# Changing an antibody Fv against a DUF6894 family protein

The target was a DUF6894 family protein from Methylobacterium.

Target sequence: MPRFFFDTFDGLVVFDDEGTDLPDRAAARRHAHRALSDMMQSAPDRGSSVQFRADVRDAQNRRIMTATISFAIDETD

Starting Fv, numbered sequentially along each chain: VH: QVQLQQSGPELVRPGVSVKISCKGSGYTFTDYYIHWVKQSHAESLEWIGVIRPRYGFTNYNQKFKDKATMTVDISSSTAYLELARLTSEDSAIYYCARGSIALDGFRYWGQGTLVTVSS VL: DIVMTQTPKFLLVSAGDKVTITCKASQSIDKYLTWYQQKPGQSPKLLIYYASVRAAGVPDRFTGSGYGTDFTFTISTVQAEDLAVYFCQQDYKYPDTFGGGTKVEIK

The two are predicted to dock like this:
């Protein structure tokens, strides 16, 4: 079963050195999406904009996808 | 090698507070989440919440928001669960467990801390 | 909250039997379903995550399957050391919730 590594960026970089076994690349994509959603729900209000990123690496240490979630509020009164 | 070591059992009277510790070792403490779980009896597990040690970010089960406070001390790699205004319904085993953003389950659990509230 | 209904509550089986446990979620949780084993006097142990992925070191006799709301956990050939309470858990949406547990005894 292939192993994937999820590096995250939520203001600071966290490198995943343990990895997670998942059936395929589609499962890795779902996990990246869920990780970003969870970071957004767990973060305190950071003002008018925030960005989180998850980089997925395979067992050969190759970055195979990057997922990003961004939020911005423009107050127009 | 990864270990979560919890503080020992607590026997307390109703109305007081207790603070349980969970010390992580064998990994980078700030890279993983700490979850807290209550076990009232053999077939009852309840999720209390999660804390992210790097920034102290928390998400609580609403059922426990007025009962439980989760904190961390990064310098000692220790998470804490404080339970307030204890009643007999708070008597349980309390576990800390390590999770990750990869949602790959709770791979490591503390040994549990028995809290007994008696009058 | 997502309610996890776990059945059966209790199983008494012989060594070598197949054990089947089900969890039903009150709404879709995709594949974010985890199975734990808790032996007497011990902390829960992760067996399966993402509905079907065995954690490292977990024997092949333990399998999981399912998607959406209906999930199944199987022990293909139960052994004496498998005496435990088994729990499912969803971590799709906060608060995380657990099934009510299944006690497996070996005669």
């Amino acid at each position: 079963m292939p192993r994937f590594f999820f590096d995250t960026f939520d203001g600071l970089v966290v490198f995943d050195d343990e990895g997670t076994d998942l059936p395929d690349r589609a499962a890795a994509r779902r996990h990246a999406h869920r990780a970003l959603s969870d970071m957004m729900q767990s973060a305190p209000d950071r003002g008018s904009s925030v960005q989180f990123r998850a980089d997925v690496r395979d067992a050969q240490n190759r970055r195979i996808m990057t997922a990003t979630i961004s939020f911005a509020i423009d107050e127009t009164d | 090698q990864v270990q979560l070591q919890q503080s020992g059992p607590e026997l307390v009277r109703p109305g007081v507070s207790v603070k349980i510790s969970c010390k992580g070792s064998g990994y980078t403490f700030t890279d993983y989440y700490i979850h807290w779980v209550k076990q009232s009896h053999a077939e009852s597990l309840e999720w209390i919440g999660v804390i992210r040690p790097r920034y102290g970010f928390t998400n609580y089960n609403q059922k426990f928001k007025d009962k439980a406070t989760m904190t961390v001390d990064i310098s000692s790699s220790t998470a804490y669960l404080e339970l307030a205004r204890l009643t007999s319904e708070d008597s349980a085993i309390y576990y800390c467990a390590r999770g990750s953003i990869a949602l790959d389950g709770f791979r490591y659990w503390g040994q549990g801390t028995l809290v007994t509230v008696s009058s | 909250d997502i309610v996890m209904t776990q059945t059966p509550k209790f199983l008494l089986v012989s060594a070598g039997d197949k054990v089947t446990i089900t969890c039903k979620a009150s709404q879709s949780i995709d594949k974010y379903l985890t199975w734990y084993q808790q032996k007497p006097g011990q902390s829960p142990k992760l067996l399966i995550y993402y509905a079907s992925v065995r954690a490292a070191g977990v024997p092949d006799r333990f399998t999981g399957s399912g998607y959406g709301t209906d999930f199944t956990f199987t022990i293909s050939t139960v052994q004496a050391e498998d005496l435990a309470v088994y729990f499912c858990q969803q971590d799709y949406k906060y608060p995380d919730t657990f099934g009510g547990g299944t006690k497996v005894e070996i005669k």

All structures and binding outcomes were computed rather than measured, and may be mistaken.

## Round 1: Light-chain Asp91Arg

Light-chain Asp91, which hydrogen-bonded through its backbone to target Arg34, became arginine. Benchmarked against the incumbent, here the starting design, the variant ranked about equally for predicted binding.

Arg91 kept the bond. The charge reversal was probably tolerated because this contact used the main chain. The change was not retained.

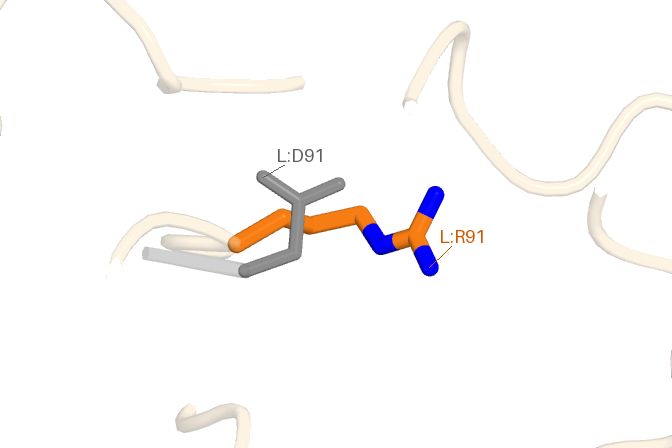
Light-chain Asp91Arg, with the old side chain gray and the new one orange; target residues, blue in close-ups, are too distant to appear. Only one of the repeated predictions is pictured each time, with dashes for its possible hydrogen bonds; the description keeps to bonds found in a majority of the models.

## Round 2: Light-chain Tyr32Ser and Tyr50Arg

Light-chain Tyr32 had touched target Arg34 and hydrogen-bonded to the Arg30 backbone. Light-chain Tyr50 had covered target Leu22, Pro23, Ala27 and His31 and also bonded to Arg30. Relative to the incumbent, changing them to serine and arginine was predicted to strongly disfavor complex formation.

The variant could not be placed reliably on the target. Losing two aromatic rings may have removed essential packing, but neither change could be blamed individually. Both were discarded.

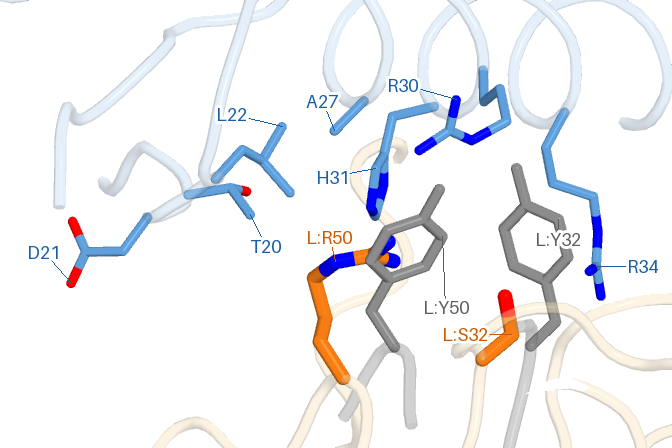
Light-chain Tyr32Ser and Tyr50Arg, with target Leu22, Ala27, Arg30, His31 and Arg34.

## Round 3: Heavy-chain Phe57Tyr and light-chain Tyr32Trp

Heavy-chain Phe57, resting on target Ala43 and Pro44, became tyrosine, while light-chain Tyr32, beside target Arg30 and Arg34, became tryptophan. Predicted binding far surpassed that of the incumbent, and both changes were carried forward.

Tyr57 touched target Ser42 and Ala43 and hydrogen-bonded to Arg46, while Trp32 spread across target Arg30, His31 and Arg34. Broader packing may have outweighed the loss of some backbone hydrogen bonds, although this round could not apportion the credit.

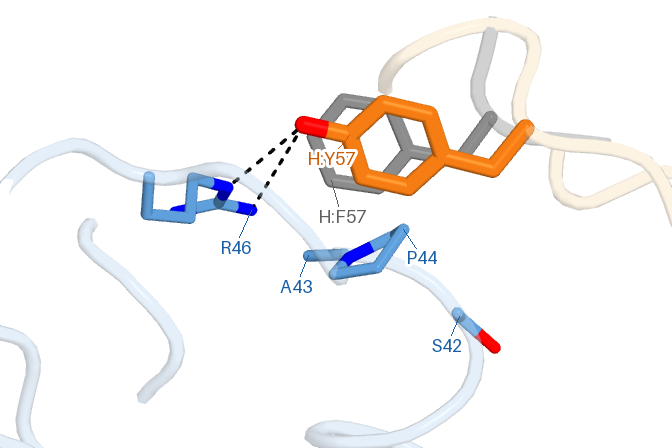
Heavy-chain Phe57Tyr, with target Ser42, Ala43, Pro44 and Arg46.

## Round 4: Heavy-chain Leu103Ser

Heavy-chain Leu103, in CDR-H3, lay against target Arg34 and was changed to serine. Benchmarked against the incumbent, the variant ranked higher for predicted binding and replaced it.

Ser103 still touched Arg34, which now formed a salt bridge with light-chain Asp91. The smaller side chain plausibly made room for this pairing, offsetting lost hydrogen bonds to target Asp38 and Arg46.

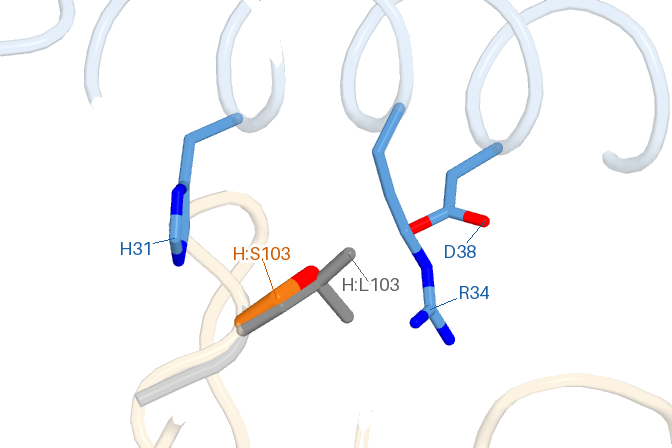
Heavy-chain Leu103Ser, with target His31, Arg34 and Asp38.

## Round 5: Light-chain Trp32Glu and Asp91Glu

Glutamate replaced both light-chain Trp32, which covered target His31 and Arg34, and light-chain Asp91, which held Arg34 by a salt bridge and a backbone hydrogen bond. Relative to the incumbent, the pair seemed to strongly disfavor complex formation in the model and was rejected.

Glu32 formed a salt bridge with target Arg34, but Glu91 made no lasting contact. The new charge pair apparently could not make up for losing both the ring and the aspartate's interactions.

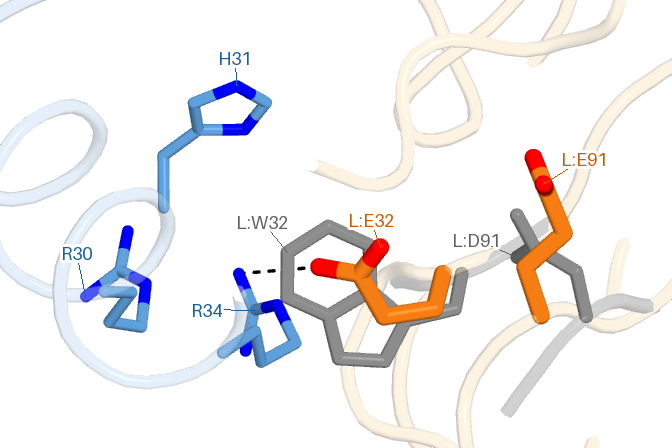
Light-chain Trp32Glu and Asp91Glu, with target Arg30, His31 and Arg34.

## Round 6: Heavy-chain Ile101Phe and light-chain Asp30Ser

Heavy-chain Ile101, nestled against target Thr8, Ala35 and Asp38, became phenylalanine. Light-chain Asp30, which only grazed target Arg30, became serine. Predicted binding trailed far behind that of the incumbent, which stayed.

Phe101 reached target Ala35 and Met39 but left Thr8 and Asp38, and Ser30 had no stable partner. Contacts with target Glu18, Thr20 and Arg34 were also lost. The bulky ring may have displaced CDR-H3, though the light-chain change could have contributed.

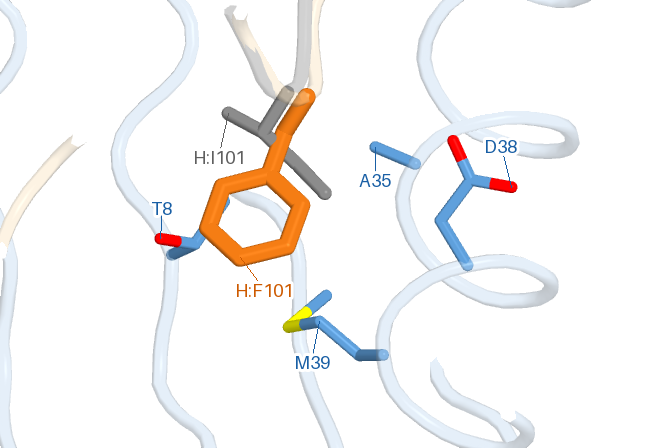
Heavy-chain Ile101Phe, with target Thr8, Ala35, Asp38 and Met39.

## Round 7: Heavy-chain Tyr57Glu

Heavy-chain Tyr57, in CDR-H2, rested on target Ser42 and Ala43 and was changed to glutamate. Benchmarked against the incumbent, the variant ranked lower for predicted binding and was set aside.

Glu57 kept those contacts and added a salt bridge to target Arg46, but heavy-chain Tyr55 lost hold of target Asp10, and heavy-chain Ile101 of target Asp38. The bridge probably repaid less than these losses cost.

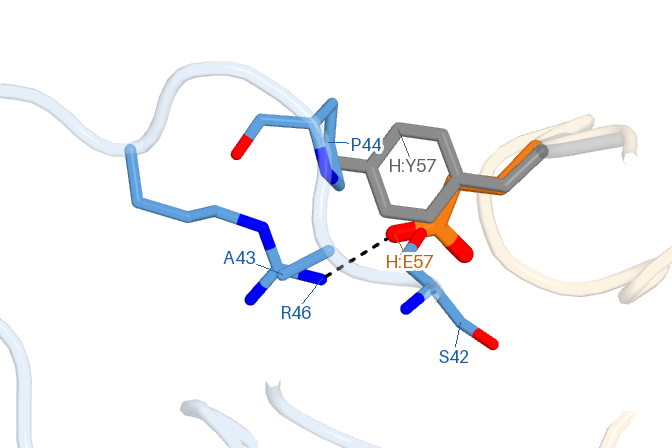
Heavy-chain Tyr57Glu, with target Ser42, Ala43, Pro44 and Arg46.

## Round 8: Light-chain Tyr50Leu

Leucine replaced light-chain Tyr50, the CDR-L2 residue that lay across target Pro23, Ala27 and His31 and hydrogen-bonded to Arg30. Relative to the incumbent, this was predicted to disfavor complex formation severely, and it was dropped.

No dependable bound structure emerged, so the new contacts were unknown. A branched aliphatic side chain was perhaps a poor substitute for a flat ring against this helix.

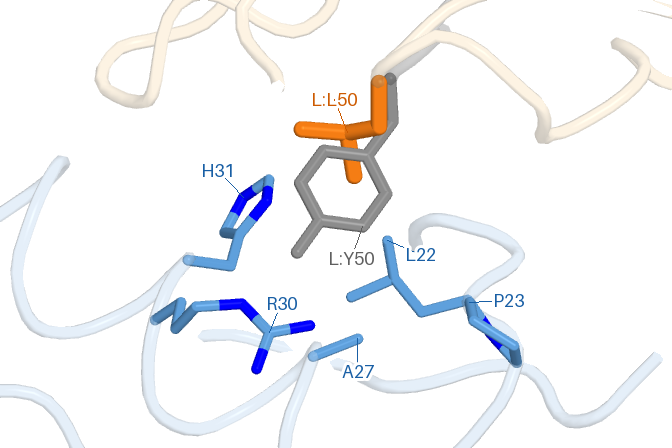
Light-chain Tyr50Leu, with target Leu22, Pro23, Ala27, Arg30 and His31.

## Round 9: Light-chain Trp32Tyr

Light-chain Trp32, in CDR-L1 against target His31 and Arg34, was returned to tyrosine. Modelled binding fell far short of the incumbent's, so tryptophan stayed.

Tyr32 touched the same residues, and other light-chain contacts even appeared, so the contacts did not explain the drop. The reversion nevertheless isolated tryptophan's contribution, which may have come from its larger ring burying more surface.

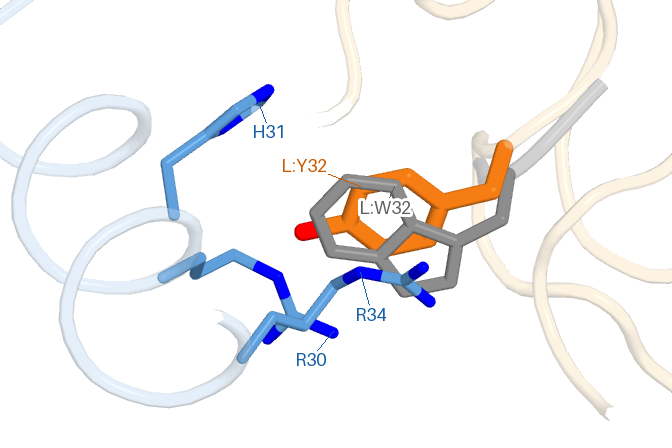
Light-chain Trp32Tyr, with target Arg30, His31 and Arg34.

## Round 10: Heavy-chain Arg52Lys

Heavy-chain Arg52, in CDR-H2, touched and hydrogen-bonded to target Ser42 before being changed to lysine. Benchmarked against the incumbent, the variant ranked higher for predicted binding and took its place.

Lys52 preserved both interactions and added a salt bridge to target Asp38. Heavy-chain Arg54, Tyr55 and Ile101 gained contacts with target Leu12, Ser42 and Met39, respectively, although heavy-chain Ser103 packed less against target Arg34. Lysine's compact charged tip probably fitted this site better than arginine's broad guanidinium group.

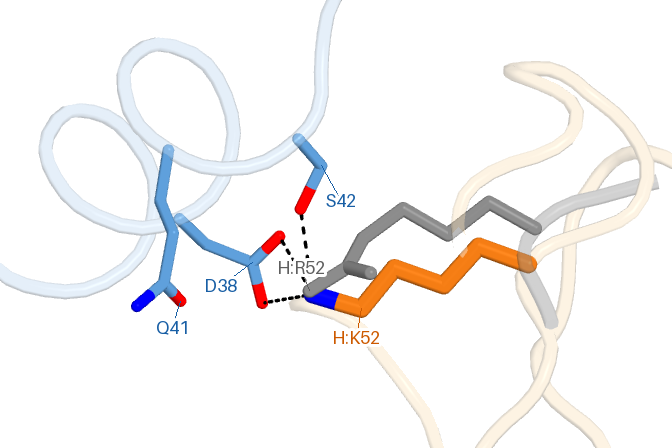
Heavy-chain Arg52Lys, with target Asp38, Gln41 and Ser42.

## Round 11: Light-chain Tyr92Leu

Light-chain Tyr92, in CDR-L3, merely brushed target Arg34 and was changed to leucine. Relative to the incumbent, this seemed to leave predicted complex formation essentially unaffected.

Leu92 made equally slight contact, suggesting that this side chain contributed little to the interface. The incumbent stood.

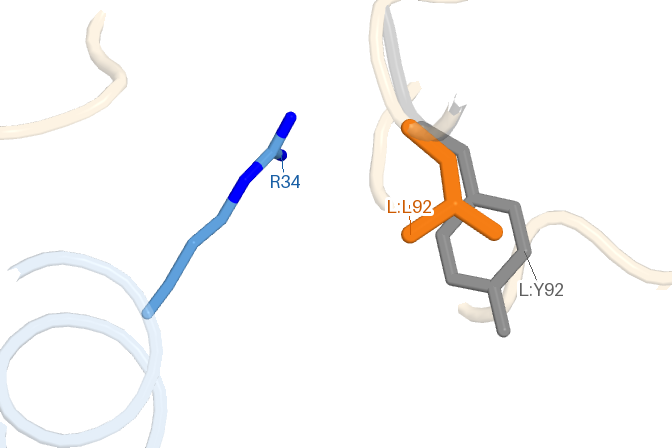
Light-chain Tyr92Leu, with target Arg34.

## Round 12: Light-chain Tyr50Phe and Tyr92Asp

Light-chain Tyr50, covering target Pro23, Ala27 and His31 and hydrogen-bonded to Arg30, became phenylalanine. Light-chain Tyr92, at the fringe of target Arg34, became aspartate. Predicted binding resembled that of the incumbent, and neither change was kept.

Phe50 lay against target Ala27, Arg30 and His31 without the hydrogen bond, while Asp92 remained peripheral. Unless the changes offset each other, the ring at position 50 likely mattered more than its hydroxyl.

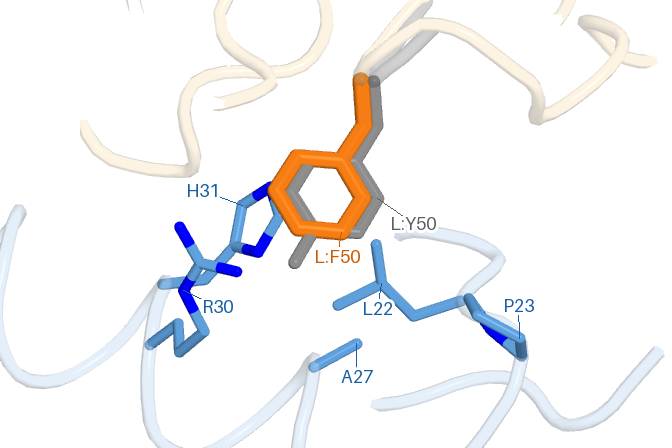
Light-chain Tyr50Phe, with target Leu22, Pro23, Ala27, Arg30 and His31.

## Round 13: Light-chain Tyr49Ile

Isoleucine replaced light-chain Tyr49, a framework residue that leaned on target Thr20 and hydrogen-bonded to the Asp21 backbone. Benchmarked against the incumbent, the variant ranked far lower for predicted binding and was discarded.

Ile49 scarcely reached either residue, and some heavy-chain contacts with target Asp10, Glu18 and His31 disappeared. Tyrosine's ring and reach probably helped seat the whole Fv.

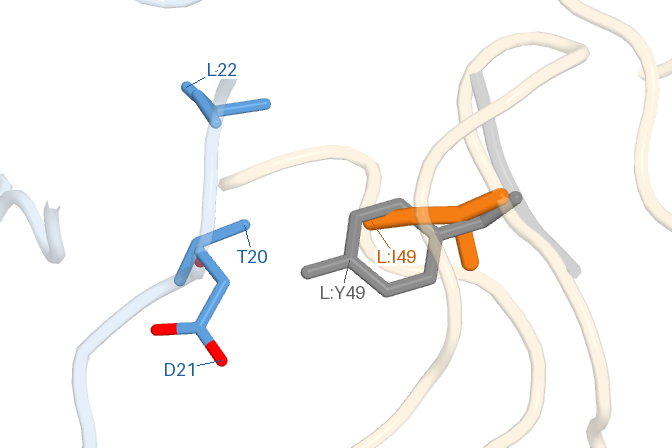
Light-chain Tyr49Ile, with target Thr20, Asp21 and Leu22.

## Round 14: Heavy-chain Arg98Lys and light-chain Tyr49Arg

Heavy-chain Arg98, salt-bridged to target Glu18, became lysine, and light-chain Tyr49, against target Thr20 and Asp21, became arginine. Relative to the incumbent, the pair was predicted to strongly disfavor complex formation and was not adopted.

Lys98 kept the bridge, while Arg49 bonded to the target Asp21 backbone but no longer covered Thr20. Heavy-chain Tyr32 also lost target Glu18, and heavy-chain Tyr33 rearranged its hydrogen bonds. Preserving the polar links was apparently insufficient, though either change could have been responsible.

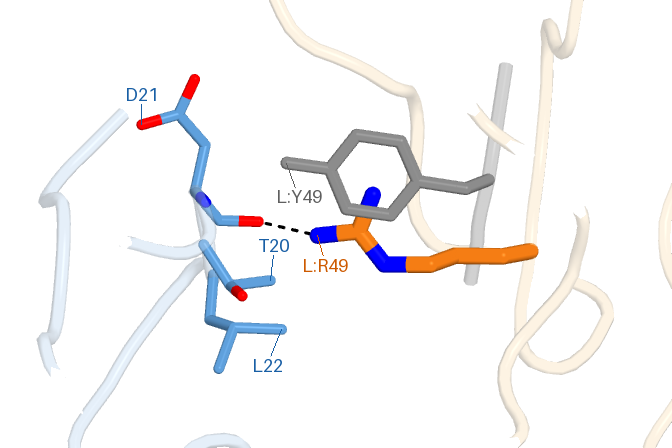
Light-chain Tyr49Arg, with target Thr20, Asp21 and Leu22.

## Round 15: Heavy-chain Tyr57His

Heavy-chain Tyr57, by now resting on target Gln41 and Ser42, became histidine. Predicted binding trailed that of the incumbent, which was retained.

His57 touched target Ser42, Ala43 and Pro44 and hydrogen-bonded to the Ser42 backbone. However, heavy-chain Tyr55 lost target Ser42 and Ala43, and heavy-chain Arg54 lost its bond to target Leu12. As with glutamate, a local gain seemed to come at the neighbors' expense.

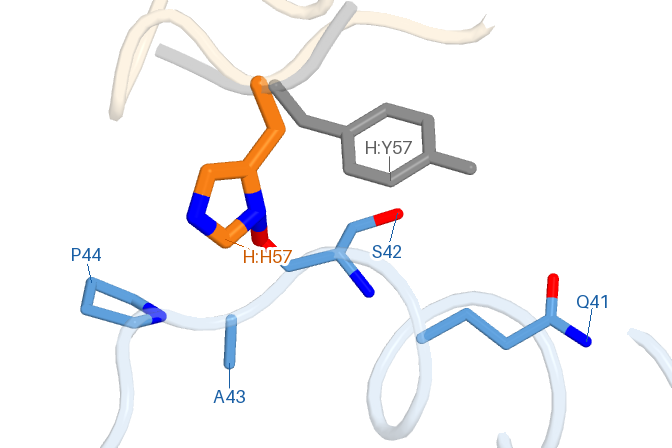
Heavy-chain Tyr57His, with target Gln41, Ser42, Ala43 and Pro44.

## The final design and the target's preferences

The best design emerged from round 10 and carried heavy-chain Arg52Lys, Phe57Tyr and Leu103Ser with light-chain Tyr32Trp. It ranked far above the start for predicted binding, and its interface was modelled with confidence.

Final sequence: VH: QVQLQQSGPELVRPGVSVKISCKGSGYTFTDYYIHWVKQSHAESLEWIGVIKPRYGYTNYNQKFKDKATMTVDISSSTAYLELARLTSEDSAIYYCARGSIASDGFRYWGQGTLVTVSS VL: DIVMTQTPKFLLVSAGDKVTITCKASQSIDKWLTWYQQKPGQSPKLLIYYASVRAAGVPDRFTGSGYGTDFTFTISTVQAEDLAVYFCQQDYKYPDTFGGGTKVEIK

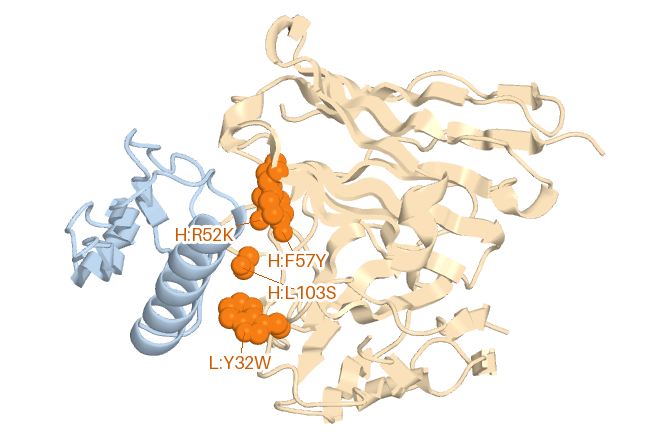
The final complex, with the target pale blue, the binder pale orange and the side chains that differ from the start as orange spheres.

On the light chain, the predictions favored aromatic packing: tryptophan at 32 over target His31 and Arg34, tyrosine at 49 against target Thr20 and Asp21, and tyrosine or probably phenylalanine at 50 over target Ala27 and His31. Light-chain Asp91 paired with target Arg34 in the final model, although arginine was tolerated there before that bridge formed. Light-chain position 92 was permissive.

On the heavy chain, they favored lysine at 52 facing target Asp38, tyrosine over glutamate or histidine at 57, and a small serine over leucine at 103. Heavy-chain Ile101 against target Thr8 and Ala35, and heavy-chain Arg98 against target Glu18, appeared worth keeping, though neither was changed alone.

The predictions argued against replacing the rings at light-chain positions 32, 49 and 50 with nonaromatic side chains, and against adding a salt bridge or hydrogen bond that cost neighboring residues their contacts.